The site to be covered on this target, a lactococcin 972 family bacteriocin from Saccharomonospora, is a stretch of β-strands where tryptophans and tyrosines lie among charged and polar side chains. A binder has to bury the rings without stranding the charges beside them.

Target sequence: MRVKKLMASAVVAGALTTGVGALSVPAFAESAQAQGDVSTMACGVRAWEPTVSGGTLTGRTGRGGCTTRTTYLWSQVKRDINNWPDRVHGENYRTYVVNAYVDARGGCGPAARHYTEGWATSGGADESGHPWRC

The starting binder is a nanobody: QVQLVESGGGLVQPGGSLRLSCAASGIDFSSSLVGWYRQAPGKQRELVARSLTVSVIDYADSVKGRFTISRDNDKSTVYLQMNSLKPEDTAVYYCNIDYINRATKKVENSWGQGTQVTVSS

Predicted structure:
Amino acid sequence: MRVKKLMASAVVAGALTTGVGALSVPAFAESAQAQGDVSTMACGVRAWEPTVSGGTLTGRTGRGGCTTRTTYLWSQVKRDINNWPDRVHGENYRTYVVNAYVDARGGCGPAARHYTEGWATSGGADESGHPWRC
Amino acid sequence: QVQLVESGGGLVQPGGSLRLSCAASGIDFSSSLVGWYRQAPGKQRELVARSLTVSVIDYADSVKGRFTISRDNDKSTVYLQMNSLKPEDTAVYYCNIDYINRATKKVENSWGQGTQVTVSS
Repeated sequence: MRVKKLMASAVVAGALTTGVGALSVPAFAESAQAQGDVSTMACGVRAWEPTVSGGTLTGRTGRGGCTTRTTYLWSQVKRDINNWPDRVHGENYRTYVVNAYVDARGGCGPAARHYTEGWATSGGADESGHPWRC
Repeated sequence: QVQLVESGGGLVQPGGSLRLSCAASGIDFSSSLVGWYRQAPGKQRELVARSLTVSVIDYADSVKGRFTISRDNDKSTVYLQMNSLKPEDTAVYYCNIDYINRATKKVENSWGQGTQVTVSS
């Protein structure tokens, strides 16, 4: 049985704080993670659901909101296989970046749930939803 | 839960060779940054080599051309082939892995117990 992380809505606050009175720091700004956009988030890593074009899966990972370099920013596009290690269909990386995107690409295999998983040596990790693809 | 078991250390003459192995369990090895560090007596622990993928590899300058890191994701094992060994390579060699804790979305790190490499005549 595959143990999946609990999907909890994470409020990644570039601006959300529990704070002083609303009018003096007036917005508790809640920043929902938008798919495909890291430019407005606190320092972190995001993974986007894979897309398919011409039989090629693409899994994007981004690092955004950071001020220091990460040694690696890594993305993998994977097939979700019940009761078996997930299959990596493609991977890619960038090195010594502050904020950037990286796209992992791989060929489609069987129709199944697929996802993107990404991480940085600093700034965390993320896993996309697992849509049906291919 | 994560376990790393090094093997392959020993005593060897200068110019000799050794192959270190580190078998990992309790992690998703194919999604992990794996590597070797070493610590000589009285020195800080230093990077020797690390592997993001089978082909994306980083070496310390002092070992380039002599040491080769490789990984077998199917066996969850990372190797260090050490050739042309010198007395200054004498150290305890440690396996180290950065892996994803999927429950927390954090990158975590684990060390092996170390294996002694001694290069002396």

Numbering runs sequentially along each chain, with no antibody scheme. All structures and changes in binding come from a computational model of the interface, and none is measured.

At the start, the nanobody's L33, L52 and V107 lie against the target's aromatic rings, while its D28, S31 and R102 make polar contacts nearby. Each variant is compared with the working design, the best so far.

## Variant 1: S30T, S32R, L52T

Carrying S30T, S32R and L52T, the binder is predicted to underperform the starting design. No reliable pose emerges, so only the old contacts can guide us. In CDR2, L52 touches the target's Y72, W74, Y93 and W119, and a smaller, polar threonine probably covers them poorly. The CDR1 edits, near the target's Q76 and W74, could also contribute.

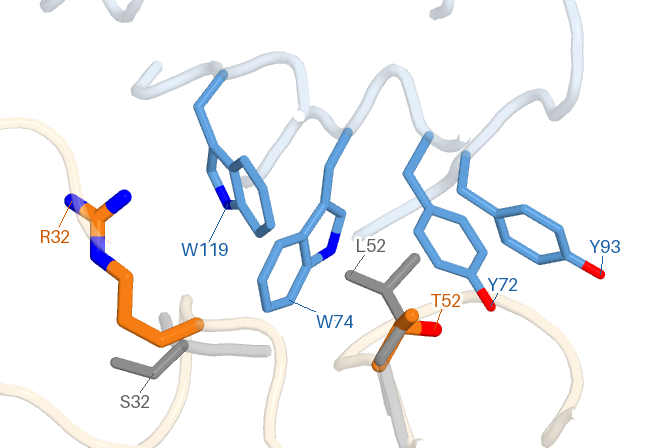
L52T and S32R laid onto the earlier pose by target Y72, W74, Y93 and W119, with old side chains gray, new ones orange and target residues blue. Dashes in these pictures mark polar contacts in a single prediction; the text counts only contacts that most of the models share.

## Variant 2: L33F, L52M, D58E

The model suggests that L33F, L52M and D58E leave affinity higher than before. F33 in CDR1 keeps leucine's contacts with the target's Y72 and W119 and adds W74, while M52 retreats to W74 alone. E58 only grazes Y72.

The pose shifts: the binder's S30 and T53 gain hydrogen bonds to the target's K78 and E91, and S31 loses its bonds to Q76 and K78. A ring among rings is a plausible benefit, but no edit is isolated. All three enter the working design.

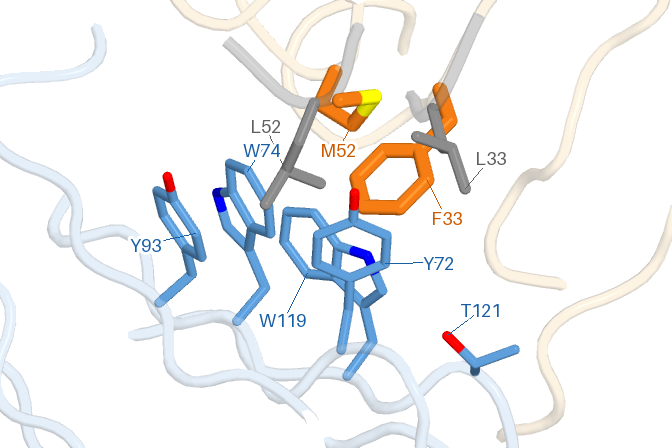
L33F and L52M with target Y72, W74, Y93, W119 and T121.

## Variant 3: V107T

With V107T, predicted binding weakens. V107 in CDR3 rests on the target's W119, and threonine swaps one of its methyls for a hydroxyl. That may cost nonpolar contact here, though the variant has no dependable pose to check.

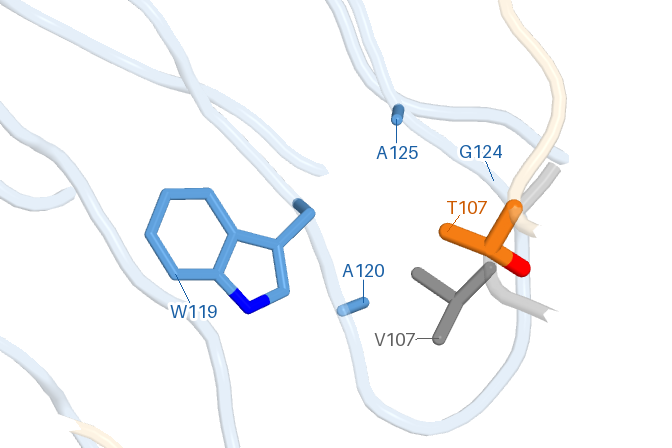
V107T near target W119, A120, G124 and A125.

## Variant 4: D98M

If I had to sum up the prediction for D98M in a word, it'd be worse. D98 in CDR3 has no consistent contact with the target and the variant's placement is uncertain, so the contacts don't explain this.

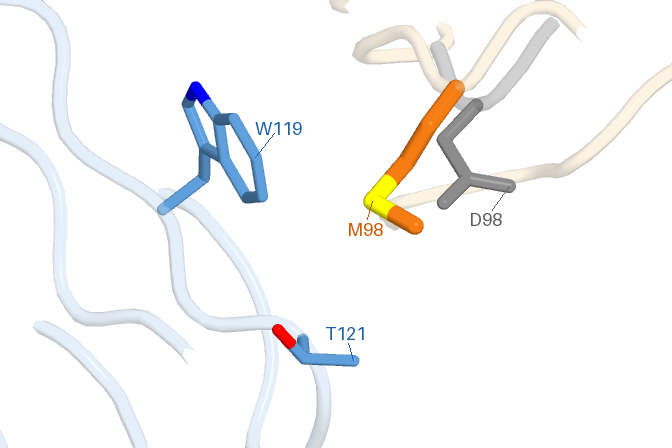
D98M near target W119 and T121.

## Variant 5: M52L, K105F, V107L

If M52L, K105F and V107L are applied, binding is expected to go down. The model cannot settle on a pose. K105 in CDR3 forms a salt bridge with the target's D126, which phenylalanine cannot do. That is one suspect, but the binder's contacts with W74 and W119 are being edited too.

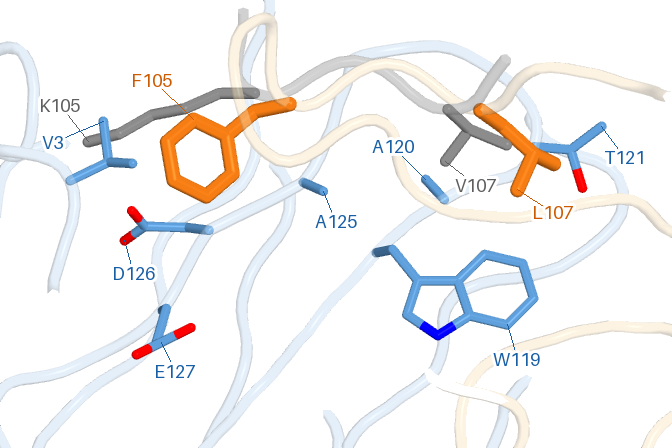
K105F and V107L with target W119, A125, D126 and neighbours.

## Variant 6: D28L, S31A, V56A

The complex bearing D28L, S31A and V56A is likely far looser, by the model's estimate. Each edit removes something: D28's salt bridge to the target's K78, the S31 hydroxyl that now bonds to E117, and part of the V56 side chain lying on W74 and Y93. Without a trustworthy pose or separate edits, I can't divide the blame.

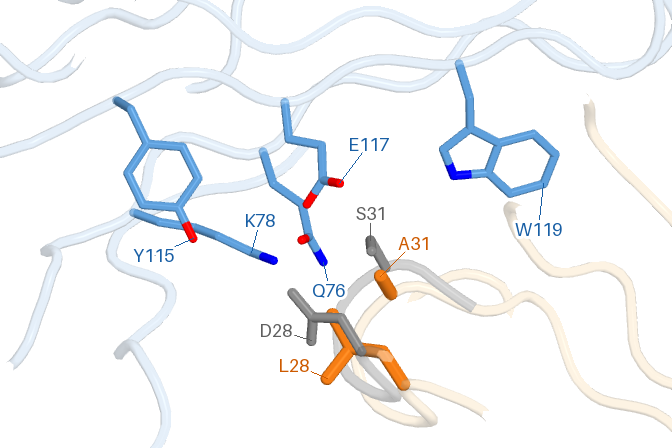
S31A and D28L with target Q76, K78, Y115, E117 and W119.

## Variant 7: K106E

The binder carrying K106E is predicted to outperform the working design, and the edit is kept. K106 in CDR3 makes no lasting contact, and E106 just brushes the target's G124. So little contact hardly explains a gain from reversing the charge.

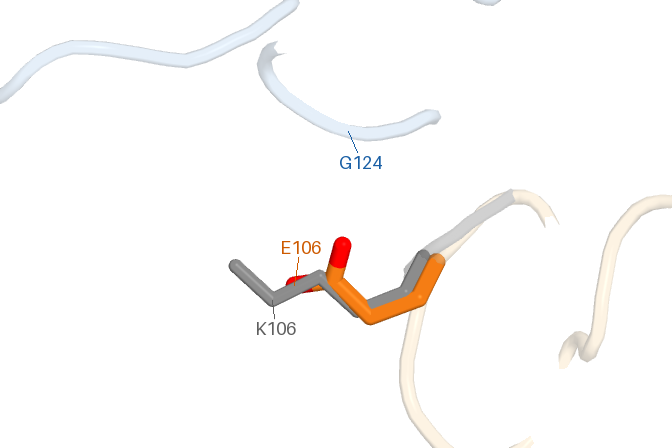
K106E beside target G124.

## Variant 8: T53N, V54E, V107T

According to the model, T53N, V54E and V107T leave affinity higher. In CDR2, N53 preserves threonine's contact with the target's W74 and its hydrogen bond to E91. E54, replacing an unengaged valine, sits near E91, hardly a favorable pairing. T107 still rests on W119.

Elsewhere, the binder's F33 reaches T121, M52 regains Y72 and E58 hydrogen-bonds to Y72, while S30 loses its bond to K78. Better overall seating may be the reason. All three edits are carried forward, including the V107T that lost by itself on an earlier design.

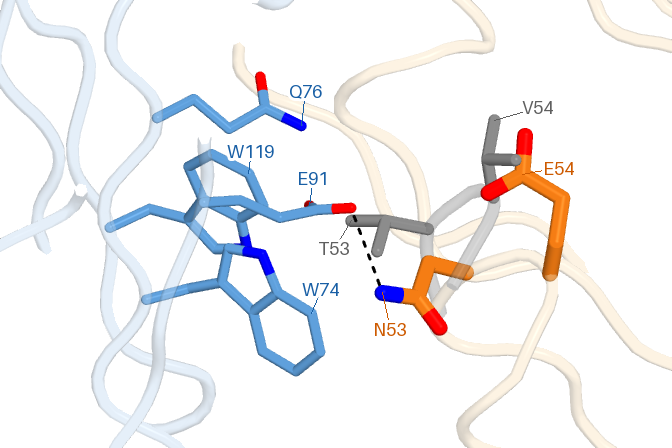
T53N and V54E with target W74, Q76, E91 and W119.

## Variant 9: S31N

With S31N, computed binding weakens sharply, and no credible pose remains. The binder's S31 now hydrogen-bonds to the target's Q76, K78 and E117 while touching W119. Asparagine can hydrogen-bond too, so its extra size or different geometry is the likelier problem.

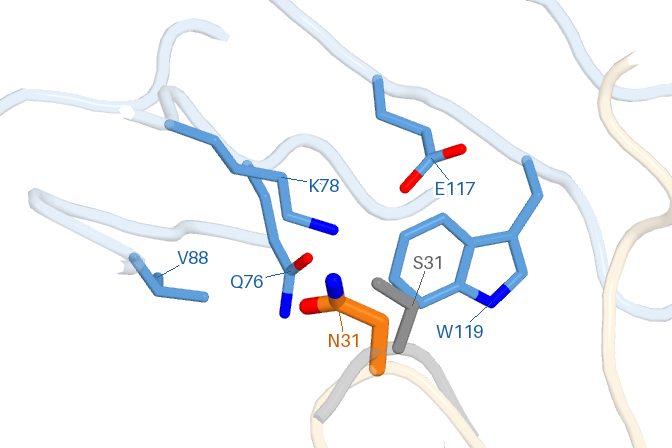
S31N laid onto the earlier pose, with target Q76, K78, E117 and W119.

## Variant 10: K105I

In brief, the prediction for K105I is much worse. The binder's K105 pairs backbone to backbone with the target's A125 and forms the salt bridge to D126. Isoleucine could keep the backbone bond in principle, but has no charge. Although the new pose is unresolved, this and K105F both fit a need for the positive side chain.

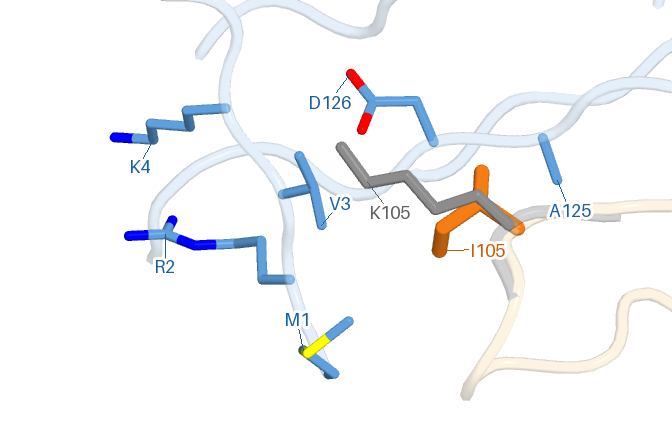
K105I laid onto the earlier pose, with target A125, D126 and M1 through K4.

## Variant 11: N53F

Apply N53F and binding is expected to drop steeply, with no convincing pose. Threonine and asparagine here both touch the target's W74 and hydrogen-bond to E91. Phenylalanine gives up that bond and probably crowds the carboxylate with a nonpolar ring.

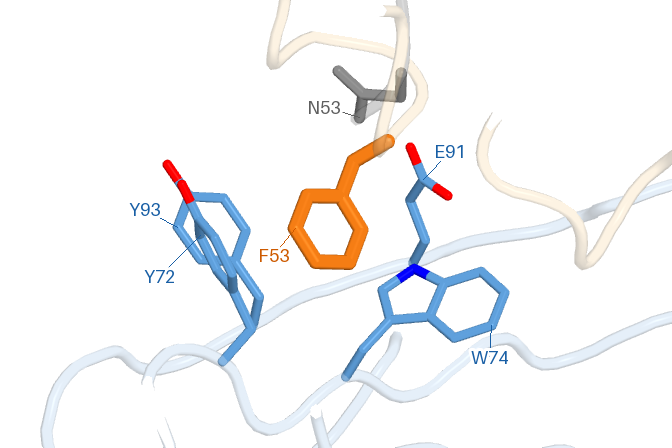
N53F with target Y72, W74, E91 and Y93.

## Variant 12: D98M

The complex bearing D98M is predicted to be far tighter than with the working design, so the edit stays. Where aspartate has no steady partner, M98 lies against the target's T121, plausibly extending the buried surface beside F33.

The same edit lost in variant 4. Since then the binder has acquired K106E, T53N, V54E and V107T, and I infer that methionine pays off only in this altered setting.

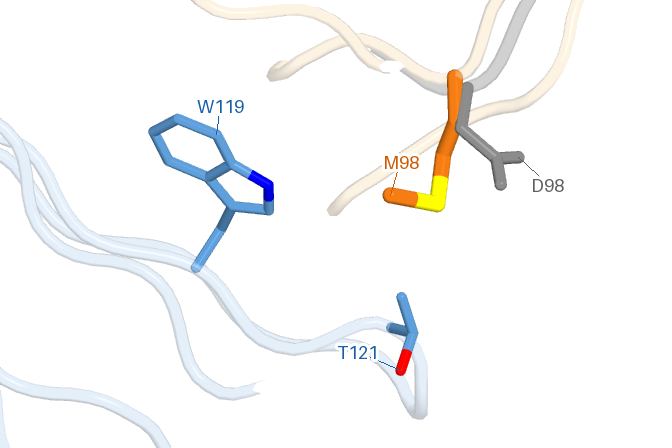
D98M with target W119 and T121.

## Variant 13: V56F

Carrying V56F, the binder is predicted to fall far short of the working design. V56 in CDR2 fits against the target's Y72, W74 and Y93. The variant cannot be placed reliably, but a phenyl ring may simply be too large for a space that valine already fills.

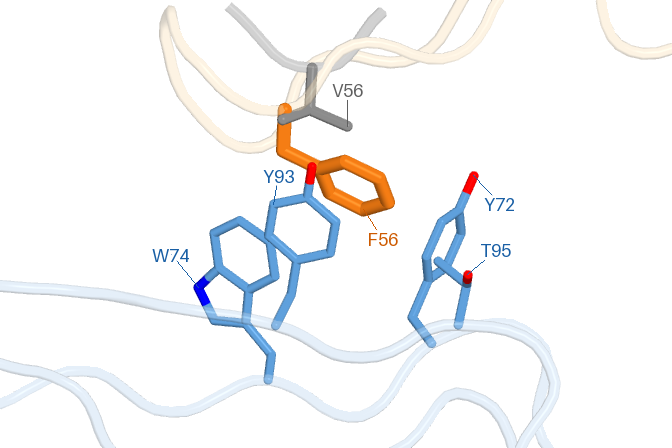
V56F with target Y72, W74, Y93 and T95.

## Variant 14: S31H

The model suggests that S31H leaves affinity much lower. Serine here bonds to the target's Q76 and K78, right against W119. Histidine is polar but bulky, and it probably cannot reproduce those short-range bonds. No firm pose is found.

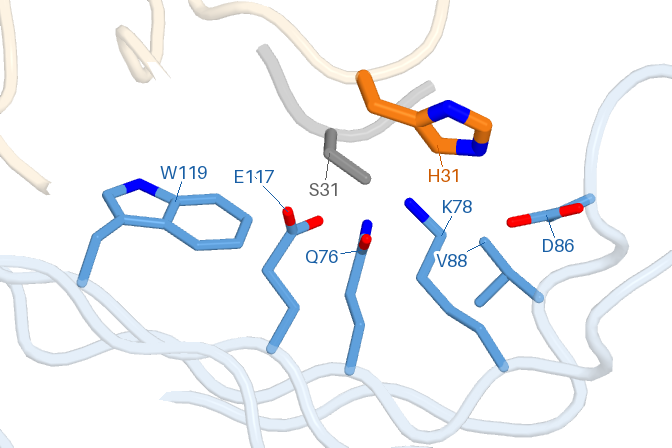
S31H with target Q76, K78, E117 and W119.

## Variant 15: S31K

With S31K, predicted binding again weakens greatly, and the pose is indeterminate. Lysine might reach the target's E117, but it also brings positive charge near K78. Together, the substitutions at 31 suggest that this spot needs both serine's small size and its hydroxyl.

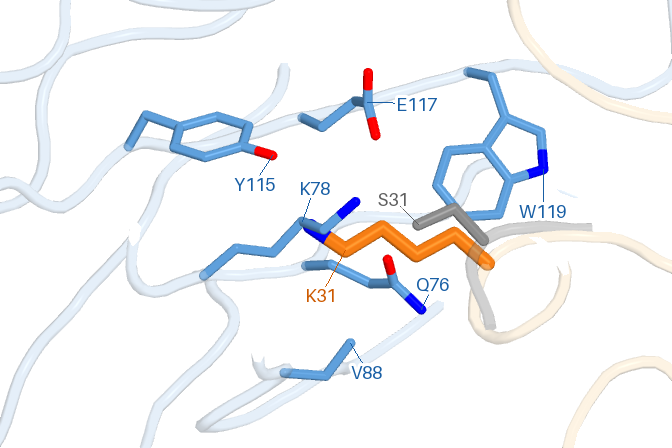
S31K laid onto the earlier pose, with target Q76, K78, E117 and W119.

## Variant 16: R102S

I'd sum up the computed result for R102S as much worse. R102 in CDR3 forms salt bridges with the target's E117 and E127, despite lying near K78. Serine has neither the reach nor the charge. There is no secure pose to inspect, but the lost attraction apparently outweighs any relief from repulsion.

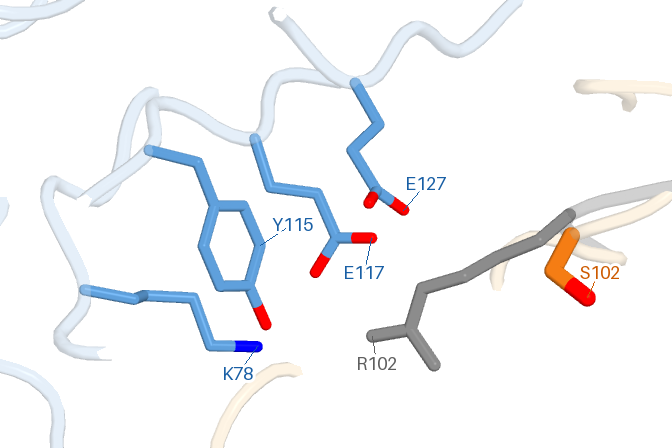
R102S laid onto the earlier pose, with target K78, Y115, E117 and E127.

## Variant 17: S55F, A103S, T104L

If S55F, A103S and T104L are applied, binding is expected to go down substantially. None of these CDR2 and CDR3 positions holds a contact before or after. Yet the binder's S30 loses its backbone hydrogen bond to the target's Q76, S31 comes off W119, and N53 comes off W74. The effect looks indirect, perhaps through loop shape.

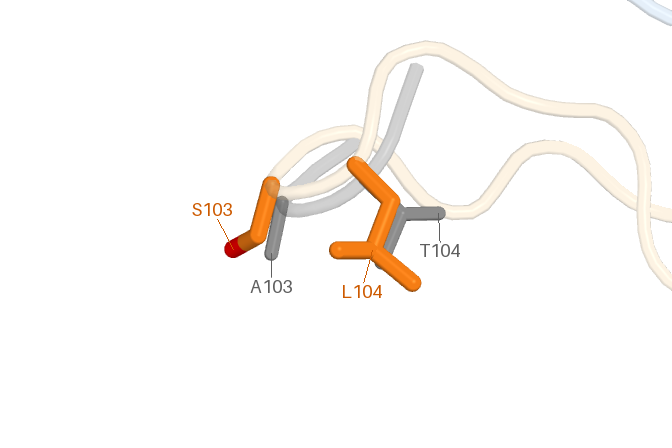
T104L and A103S, with no target residue close enough to draw.

## What this target wants

The best design is variant 12, which carries L33F, L52M, T53N, V54E, D58E, D98M, K106E and V107T. It is predicted to bind far better than the start, with a confidently modelled interface.

Final sequence: QVQLVESGGGLVQPGGSLRLSCAASGIDFSSSFVGWYRQAPGKQRELVARSMNESVIEYADSVKGRFTISRDNDKSTVYLQMNSLKPEDTAVYYCNIMYINRATKETENSWGQGTQVTVSS

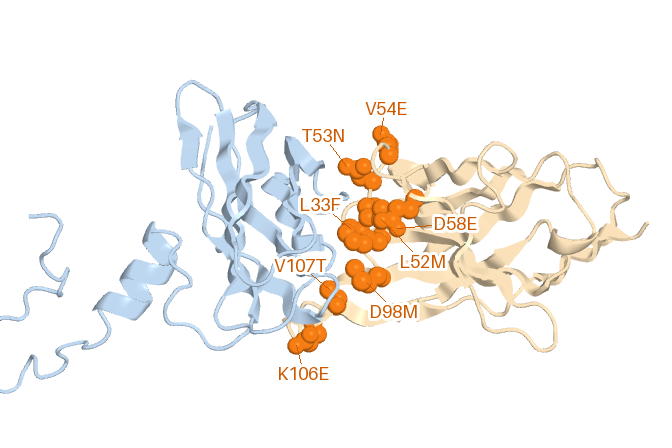
The final complex, target pale blue and binder pale orange, with side chains that differ from the start as orange spheres.

The predictions favor a fitted, mostly nonpolar cover over the target's Y72, W74, Y93, W119 and T121. The binder supplies it with an aromatic F33, flexible M52 and M98, compact V56 and T107, and I100, which is never varied.

Around that cover they favor matched polar partners: a small serine at 31 for the target's Q76 and K78, a modest hydrogen-bonding residue at 53 for E91, and positive side chains at 102 for E117 and E127 and at 105 for D126. In the final model, the binder's D28 also pairs with K78, E58 bonds to Y72 and E106 bonds to the backbone of G124.

The predictions argue against extra bulk at 31, 53 or 56, and against removing the charge at 102 or 105. Positions with no contact are not automatically free to change, and an edit disfavored on one design can be favored once its surroundings change.